Interviewer: The target is an alkaline proteinase inhibitor/Omp19 domain-containing protein from Pseudomonadota: MQKPIQWLRLASLGLMLTFCLLANSKAEVQALNGTAVQKLALQGTWAAEDAELGYWSWGADNTVCFRLHNQTGDCADTGTWRINDDVMCYELTWWGKSVGIRTNCFTVHALGDDRYEALYHGGAMVSTFIHFRVLS

The starting design is an 88-residue minibinder: MDIQKALLRILLIRLKKALPKVNDGMTVEQIKEHIEDKERILKANKKMLKETKENGDVEDEDVKEIIEIIEEIIKAVEEIIEKLKKLL

Predicted structure:
Amino acid sequence: MQKPIQWLRLASLGLMLTFCLLANSKAEVQALNGTAVQKLALQGTWAAEDAELGYWSWGADNTVCFRLHNQTGDCADTGTWRINDDVMCYELTWWGKSVGIRTNCFTVHALGDDRYEALYHGGAMVSTFIHFRVLS
Amino acid sequence: MDIQKALLRILLIRLKKALPKVNDGMTVEQIKEHIEDKERILKANKKMLKETKENGDVEDEDVKEIIEIIEEIIKAVEEIIEKLKKLL
């Protein structure tokens, strides 16, 4: 969030600047900080809202188990995860070796109603997002 | 196998979601980095396609489906690379 409260000291600039501030003010979903993302990862399995995209269980030892079906059973792929600043990254063994996807990095945004968005780092150009919920 | 086929479908779904989002919001350096990343994916999938056709039982329905998915992945990645290069 930029300095939205600081504009109060500029109120003497008149109505036109107020309209510009209001016109440029957007409700943006801010990324969770890294501490919040780590708590969310350790809270439980992340389940994609599109069930074809799968399930991620994040271990406190920085392992990840990716599953095709609900949170139980064998891992379809495994790997490691890390958080640097507010960006979470993970790498999966089979995908890394077989399909050339090395790192999958994203920020996490709370959408309300216990829904979250993982937004691929690097903006909207090739970004994918995964909407997910955390299972208990 | 079923696990490999499912993982490849996930990759294809993600690539298809990314394709319409290739747009003008990136720096030249970001565009180049994304091209390099997609070329790596392309190379890996072309290698997998070749190995699957050479080593797999091509009459096996699972092998046929895997080949089809990899071919769609290659097409999607090539389209993304083409769009990215147009932004340079």

How does it sit?

Designer: Its first helix lies across a hydrophobic patch formed by target L53, F66, L68, W94 and W95. Its second meets target S98, V99, I101 and R102. All structures and shifts in binding here come from computation, not measurement.

Interviewer: Take L7V/K17Q. Binder L7 rests against target F66, W94 and W95, while K17 grazes target D50 and L53.

Designer: That variant ranks far lower, with no reliable placement on the target. Valine may be too short to reach the aromatic rings, though K17Q could contribute.

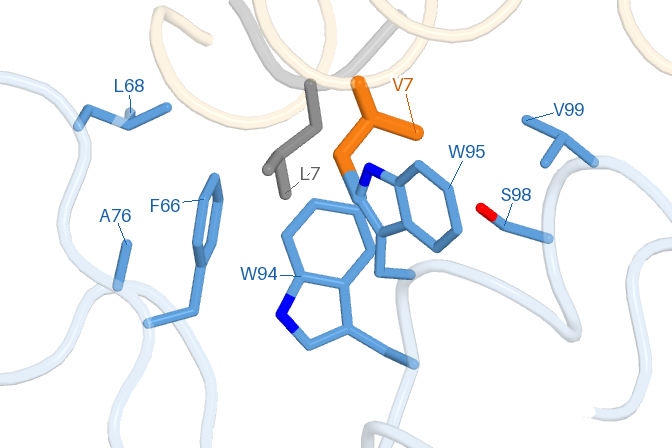
L7V near target F66, W94 and W95, with the old side chain gray, the new one orange and target residues blue. In every panel, a dashed line is a polar contact in that particular model; the text goes by what most predictions agree on, which may be fewer bonds.

Interviewer: And L11I/R14T/K21E/I41F? L11 contacts target W95 and V99, I41 meets target I101, and the other two make only glancing contact.

Designer: It falls far down the ranking. The binding geometry becomes uncertain, so contacts cannot identify the responsible mutation.

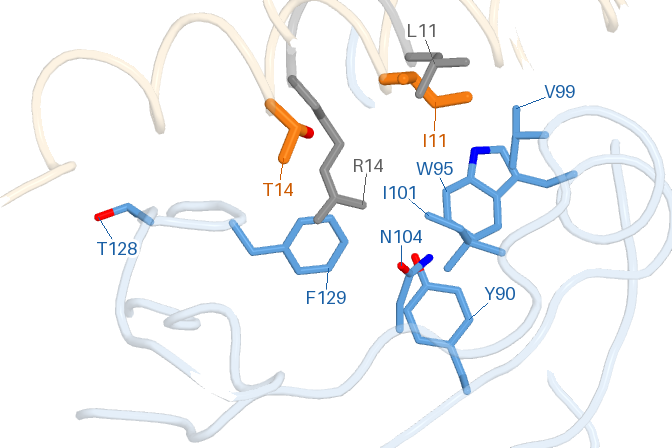
R14T and L11I near target Y90, W95 and V99.

Interviewer: What about L7F/I10R/L11M/A18P? The first three positions all touch target W95, and A18 touches target V126.

Designer: Far lower, and without a dependable pose. Arginine may bury a charge among hydrophobic groups, and proline may distort the first helix.

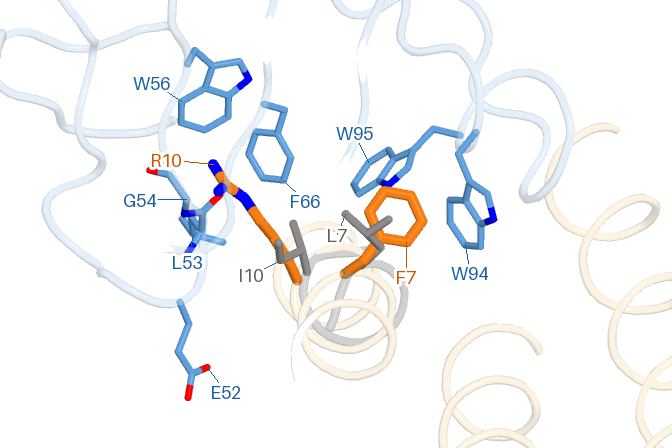
I10R and L7F laid onto the earlier design's pose, near target L53, F66 and W95.

Interviewer: M48P/L84I changes a second-helix contact with target S98 and a third-helix residue off the interface.

Designer: This ranks far lower. Neither new residue holds a contact, and binder R40 and A44 lose target R102 and V99, although K21 gains target S127 and F129. Proline plausibly disturbs the second helix.

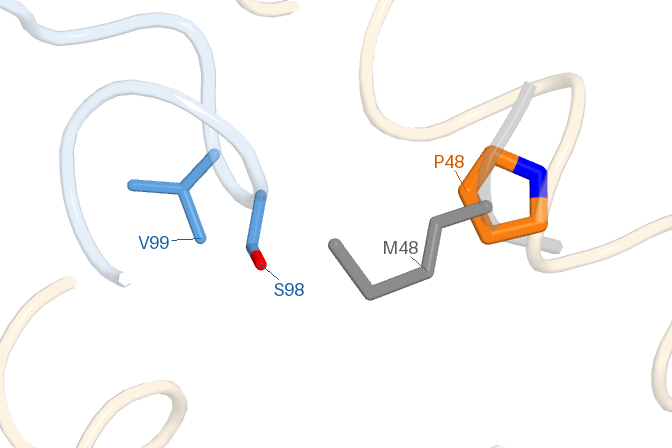
M48P beside target S98 and V99.

Interviewer: How does Q4W/L8I/L11F/M48Y do? Q4 and L8 lean on target W94, L11 on target W95 and V99, and M48 on target S98.

Designer: It ranks far below the start. F11 adds target I101, but I8 loses target W94 and Y48 hardly reaches target S98. The new shapes may fit this surface poorly.

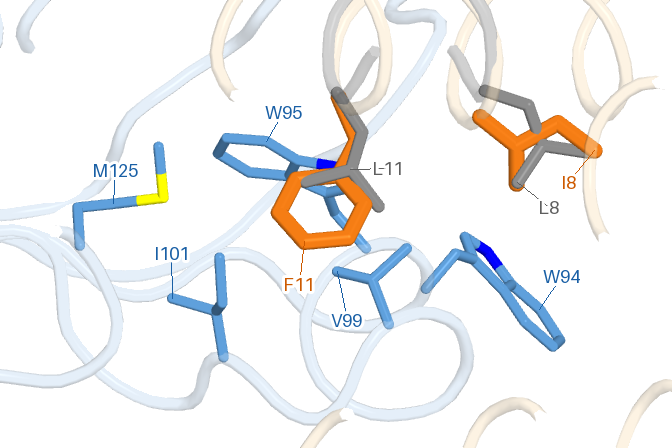
L11F and L8I near target W94, W95, V99 and I101.

Interviewer: Consider L7Q/A18E/A44E/L84H. L7 sits among the aromatics, the alanines meet target V126 and V99, and L84 has no target partner.

Designer: The ranking drops sharply, and no trustworthy complex emerges. Polar or charged groups probably suit those greasy contacts badly.

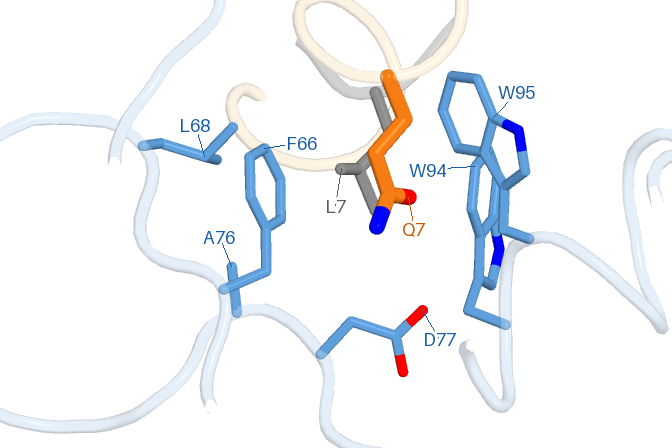
L7Q near target F66, W94 and W95.

Interviewer: A6R/L7W/I10M/I13V alters the helix face covering target E52, L53, F66, L68, W94 and W95.

Designer: It ranks far lower and cannot be placed with confidence. Smaller, larger and polar replacements for L7 all appear in such variants, suggesting a need for leucine's shape.

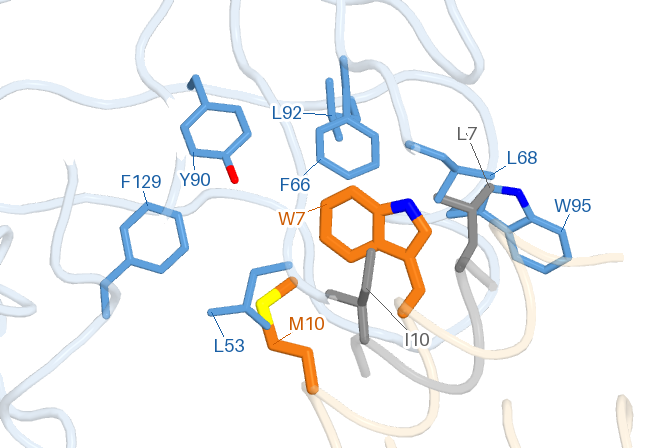
L7W and I10M near target L53, F66 and W95.

Interviewer: What of I10V/R14F? I10 contacts target L53, F66 and W95, while R14 skims target Y90, W95 and N104.

Designer: It ranks about level, so the start remains the working design. V10 keeps only target W95, while F14 reaches target L53, W95, M125 and I130. Gain and loss may cancel.

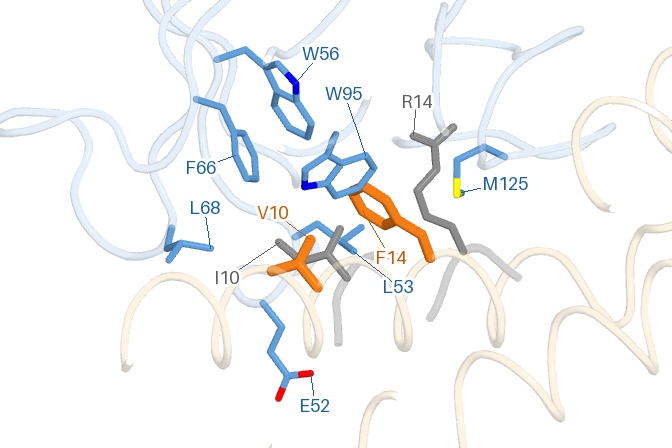
R14F and I10V near target L53, W95 and M125.

Interviewer: And I10L/M48F, changing that same isoleucine and the methionine against target S98?

Designer: That ranks lower. L10 keeps the same partners, F48 shifts to target W94, and binder R14 and N45 gain contacts. None of this explains the drop.

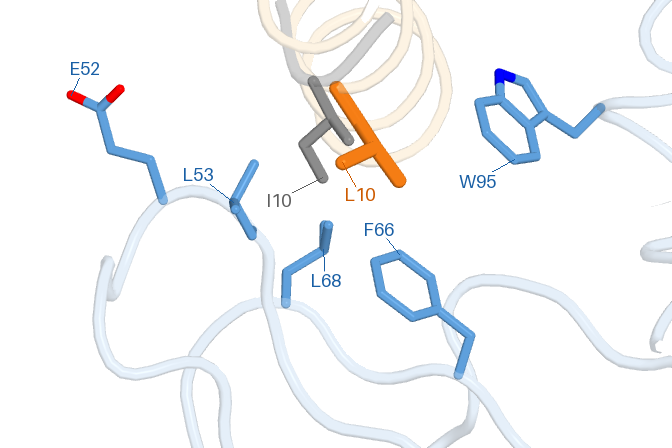
I10L near target L53, F66 and W95.

Interviewer: R14M/A18S replaces the loosely engaged arginine and the alanine on target V126.

Designer: It ranks far higher and becomes the working design. M14 nestles against target W95, Y120, A124 and M125. S18 touches target M125 and V126, hydrogen bonding to the latter's backbone. Binder K17 also bonds to the backbone of target F129, while K21 and M26 reach target S127 and V126. Methionine probably suits this nonpolar site better than arginine, and serine may anchor the loop, but their contributions cannot be separated.

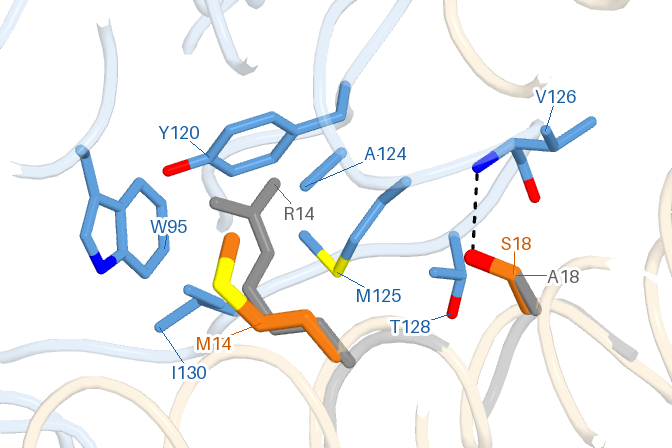
R14M and A18S near target W95, Y120, M125 and V126.

Interviewer: From there, take I3K/A6G/K21S/M48L. I3 touches target L68 and A76, A6 target L68, K21 target S127 and T128, and M48 target S98 and V99.

Designer: This ranks higher, and all four mutations carry forward. K3 keeps target A76 and hydrogen bonds to the backbone of target C75. S21 retains target S127, G6 and L48 make little contact, and binder L7 extends to target A76 and D77. The first helix may seat better, though no mutation is isolated.

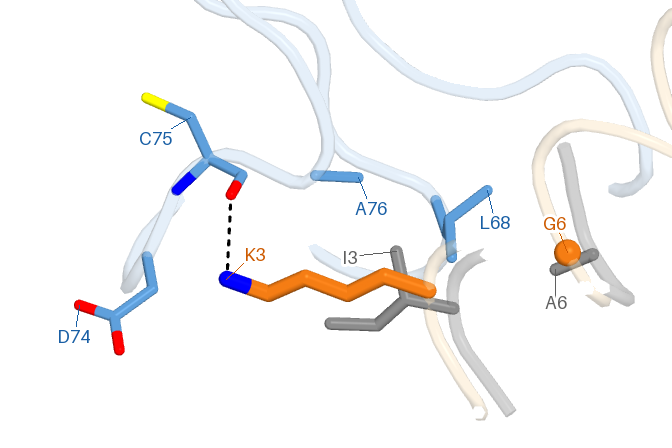
I3K and A6G near target L68, C75 and A76.

Interviewer: How about G6L/I10L/S21N/D37Q? G6 and D37 brush target L68 and G123, I10 lies in the hydrophobic patch, and S21 meets target S127.

Designer: It ranks far below the working design. Contacts appear, including L6 with target L68 and H69 and a hydrogen bond from N21 to target S127. However, binder L7 loses target A76 and D77 and its backbone bond to target W95. Bulk at position 6 may displace the helix.

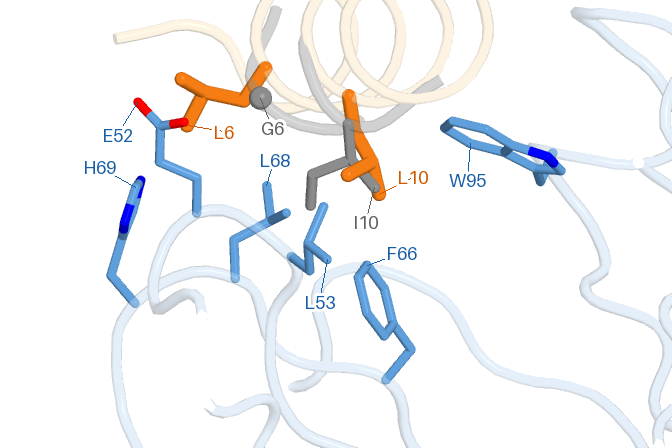
I10L and G6L near target F66, L68 and H69.

Interviewer: D24S/I80E involves a loop residue grazing target S127 and a third-helix residue grazing target V126.

Designer: The variant ranks lower. Both contacts fade, and binder S18 and R40 lose packing against target V126 and G100. Glutamate might unsettle the binder's own helix bundle.

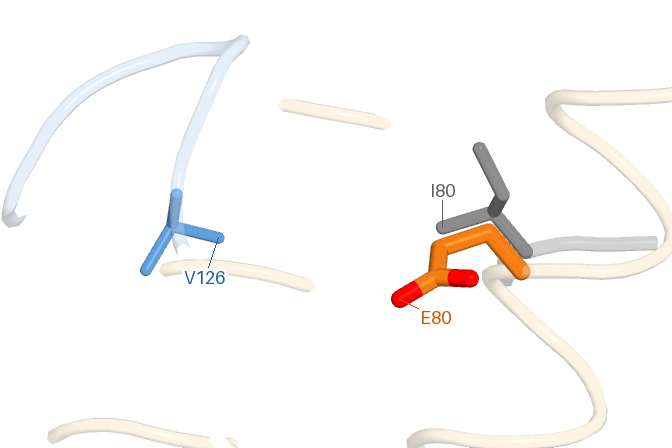
I80E near target V126.

Interviewer: And M26F/E79Q? M26, in a loop, rests on target V126, while E79 has no lasting target contact.

Designer: The ranking hardly moves, and neither mutation is kept. F26 still covers target V126, and gains and losses elsewhere may balance.

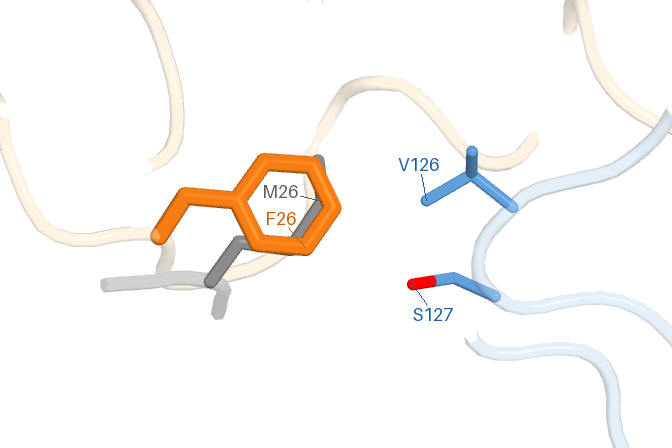
M26F beside target V126 and S127.

Interviewer: What happens with I10V/K38F? I10 touches target L53, F66, L68 and W95, and K38, on the second helix, bonds to the backbone of target G123.

Designer: It roughly ties, leaving the working design unchanged. V10 gives up target L68, and F38 trades the hydrogen bond for contact with target A124 and V126, apparently an even exchange overall.

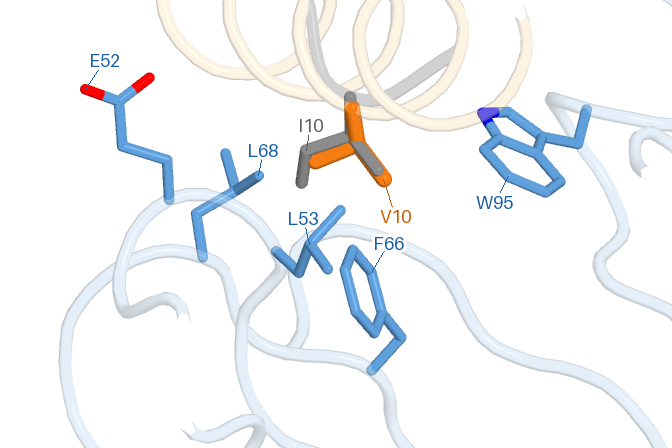
I10V near target L53, F66, L68 and W95.

Interviewer: G6L/L7I changes the glycine near target L68 and the leucine among the target's aromatics.

Designer: Far lower, with the pose in doubt. Isoleucine branches closer to the backbone and may fit poorly, but G6L also appears in an earlier steep drop.

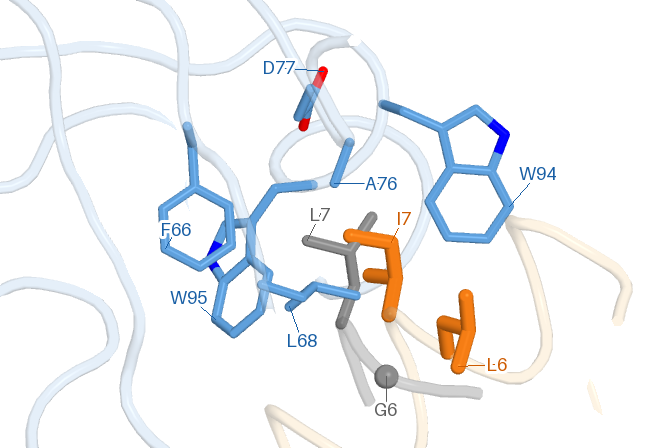
L7I and G6L near target F66, L68, W94 and W95.

Interviewer: And K3Y/Q4N/L8I/L11V? K3 bonds to target C75, Q4 and L8 meet target W94, and L11 contacts target V99 and I101.

Designer: It ranks far lower and lacks a convincing placement. Removing lysine's bond and reshaping the leucines could both hurt.

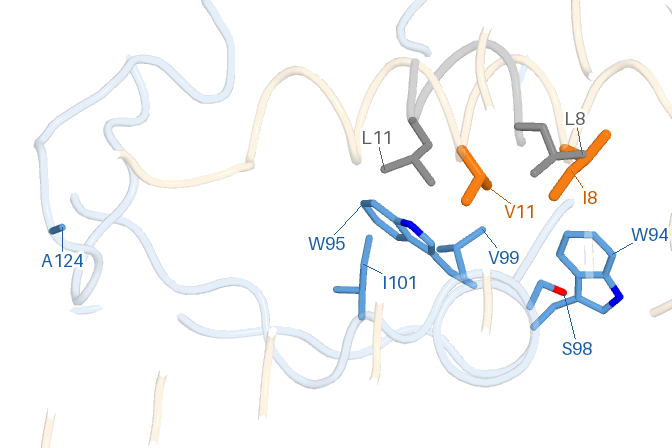
L11V and L8I near target W94, V99 and I101.

Interviewer: Which design ranks highest overall?

Designer: The one carrying I3K/A6G/R14M/A18S/K21S/M48L, which ranks far above the start and has a confidently predicted interface: MDKQKGLLRILLIMLKKSLPSVNDGMTVEQIKEHIEDKERILKANKKLLKETKENGDVEDEDVKEIIEIIEEIIKAVEEIIEKLKKLL

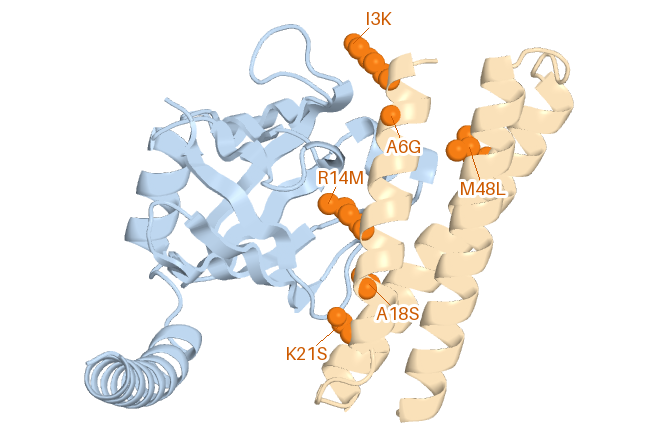
The final complex, with the target pale blue, the binder pale orange and changed side chains as orange spheres.

Interviewer: So what does this target want from a binder?

Designer: The predictions favor a hydrophobic helix face over target F66, W94 and W95, with leucine at binder positions 7, 8 and 11 and isoleucine, or perhaps valine, at 10. Every variant changing L7 or L11 ranks far lower, though always with other mutations present. The second helix adds nonpolar support through I41 and A44, against target I101 and V99.

They also favor engaging the target's A124 to F129 stretch, with methionine at binder position 14 and with K17 and S18 bonding to the target backbone. Lysine at 3, modelled alongside glycine at 6, offers another backbone bond at the helix's opposite end.

They argue against proline in the interface helices, charge in the hydrophobic patch, and probably bulk at 6 or aromatics at 48. Extra contacts alone do not ensure stronger predicted binding.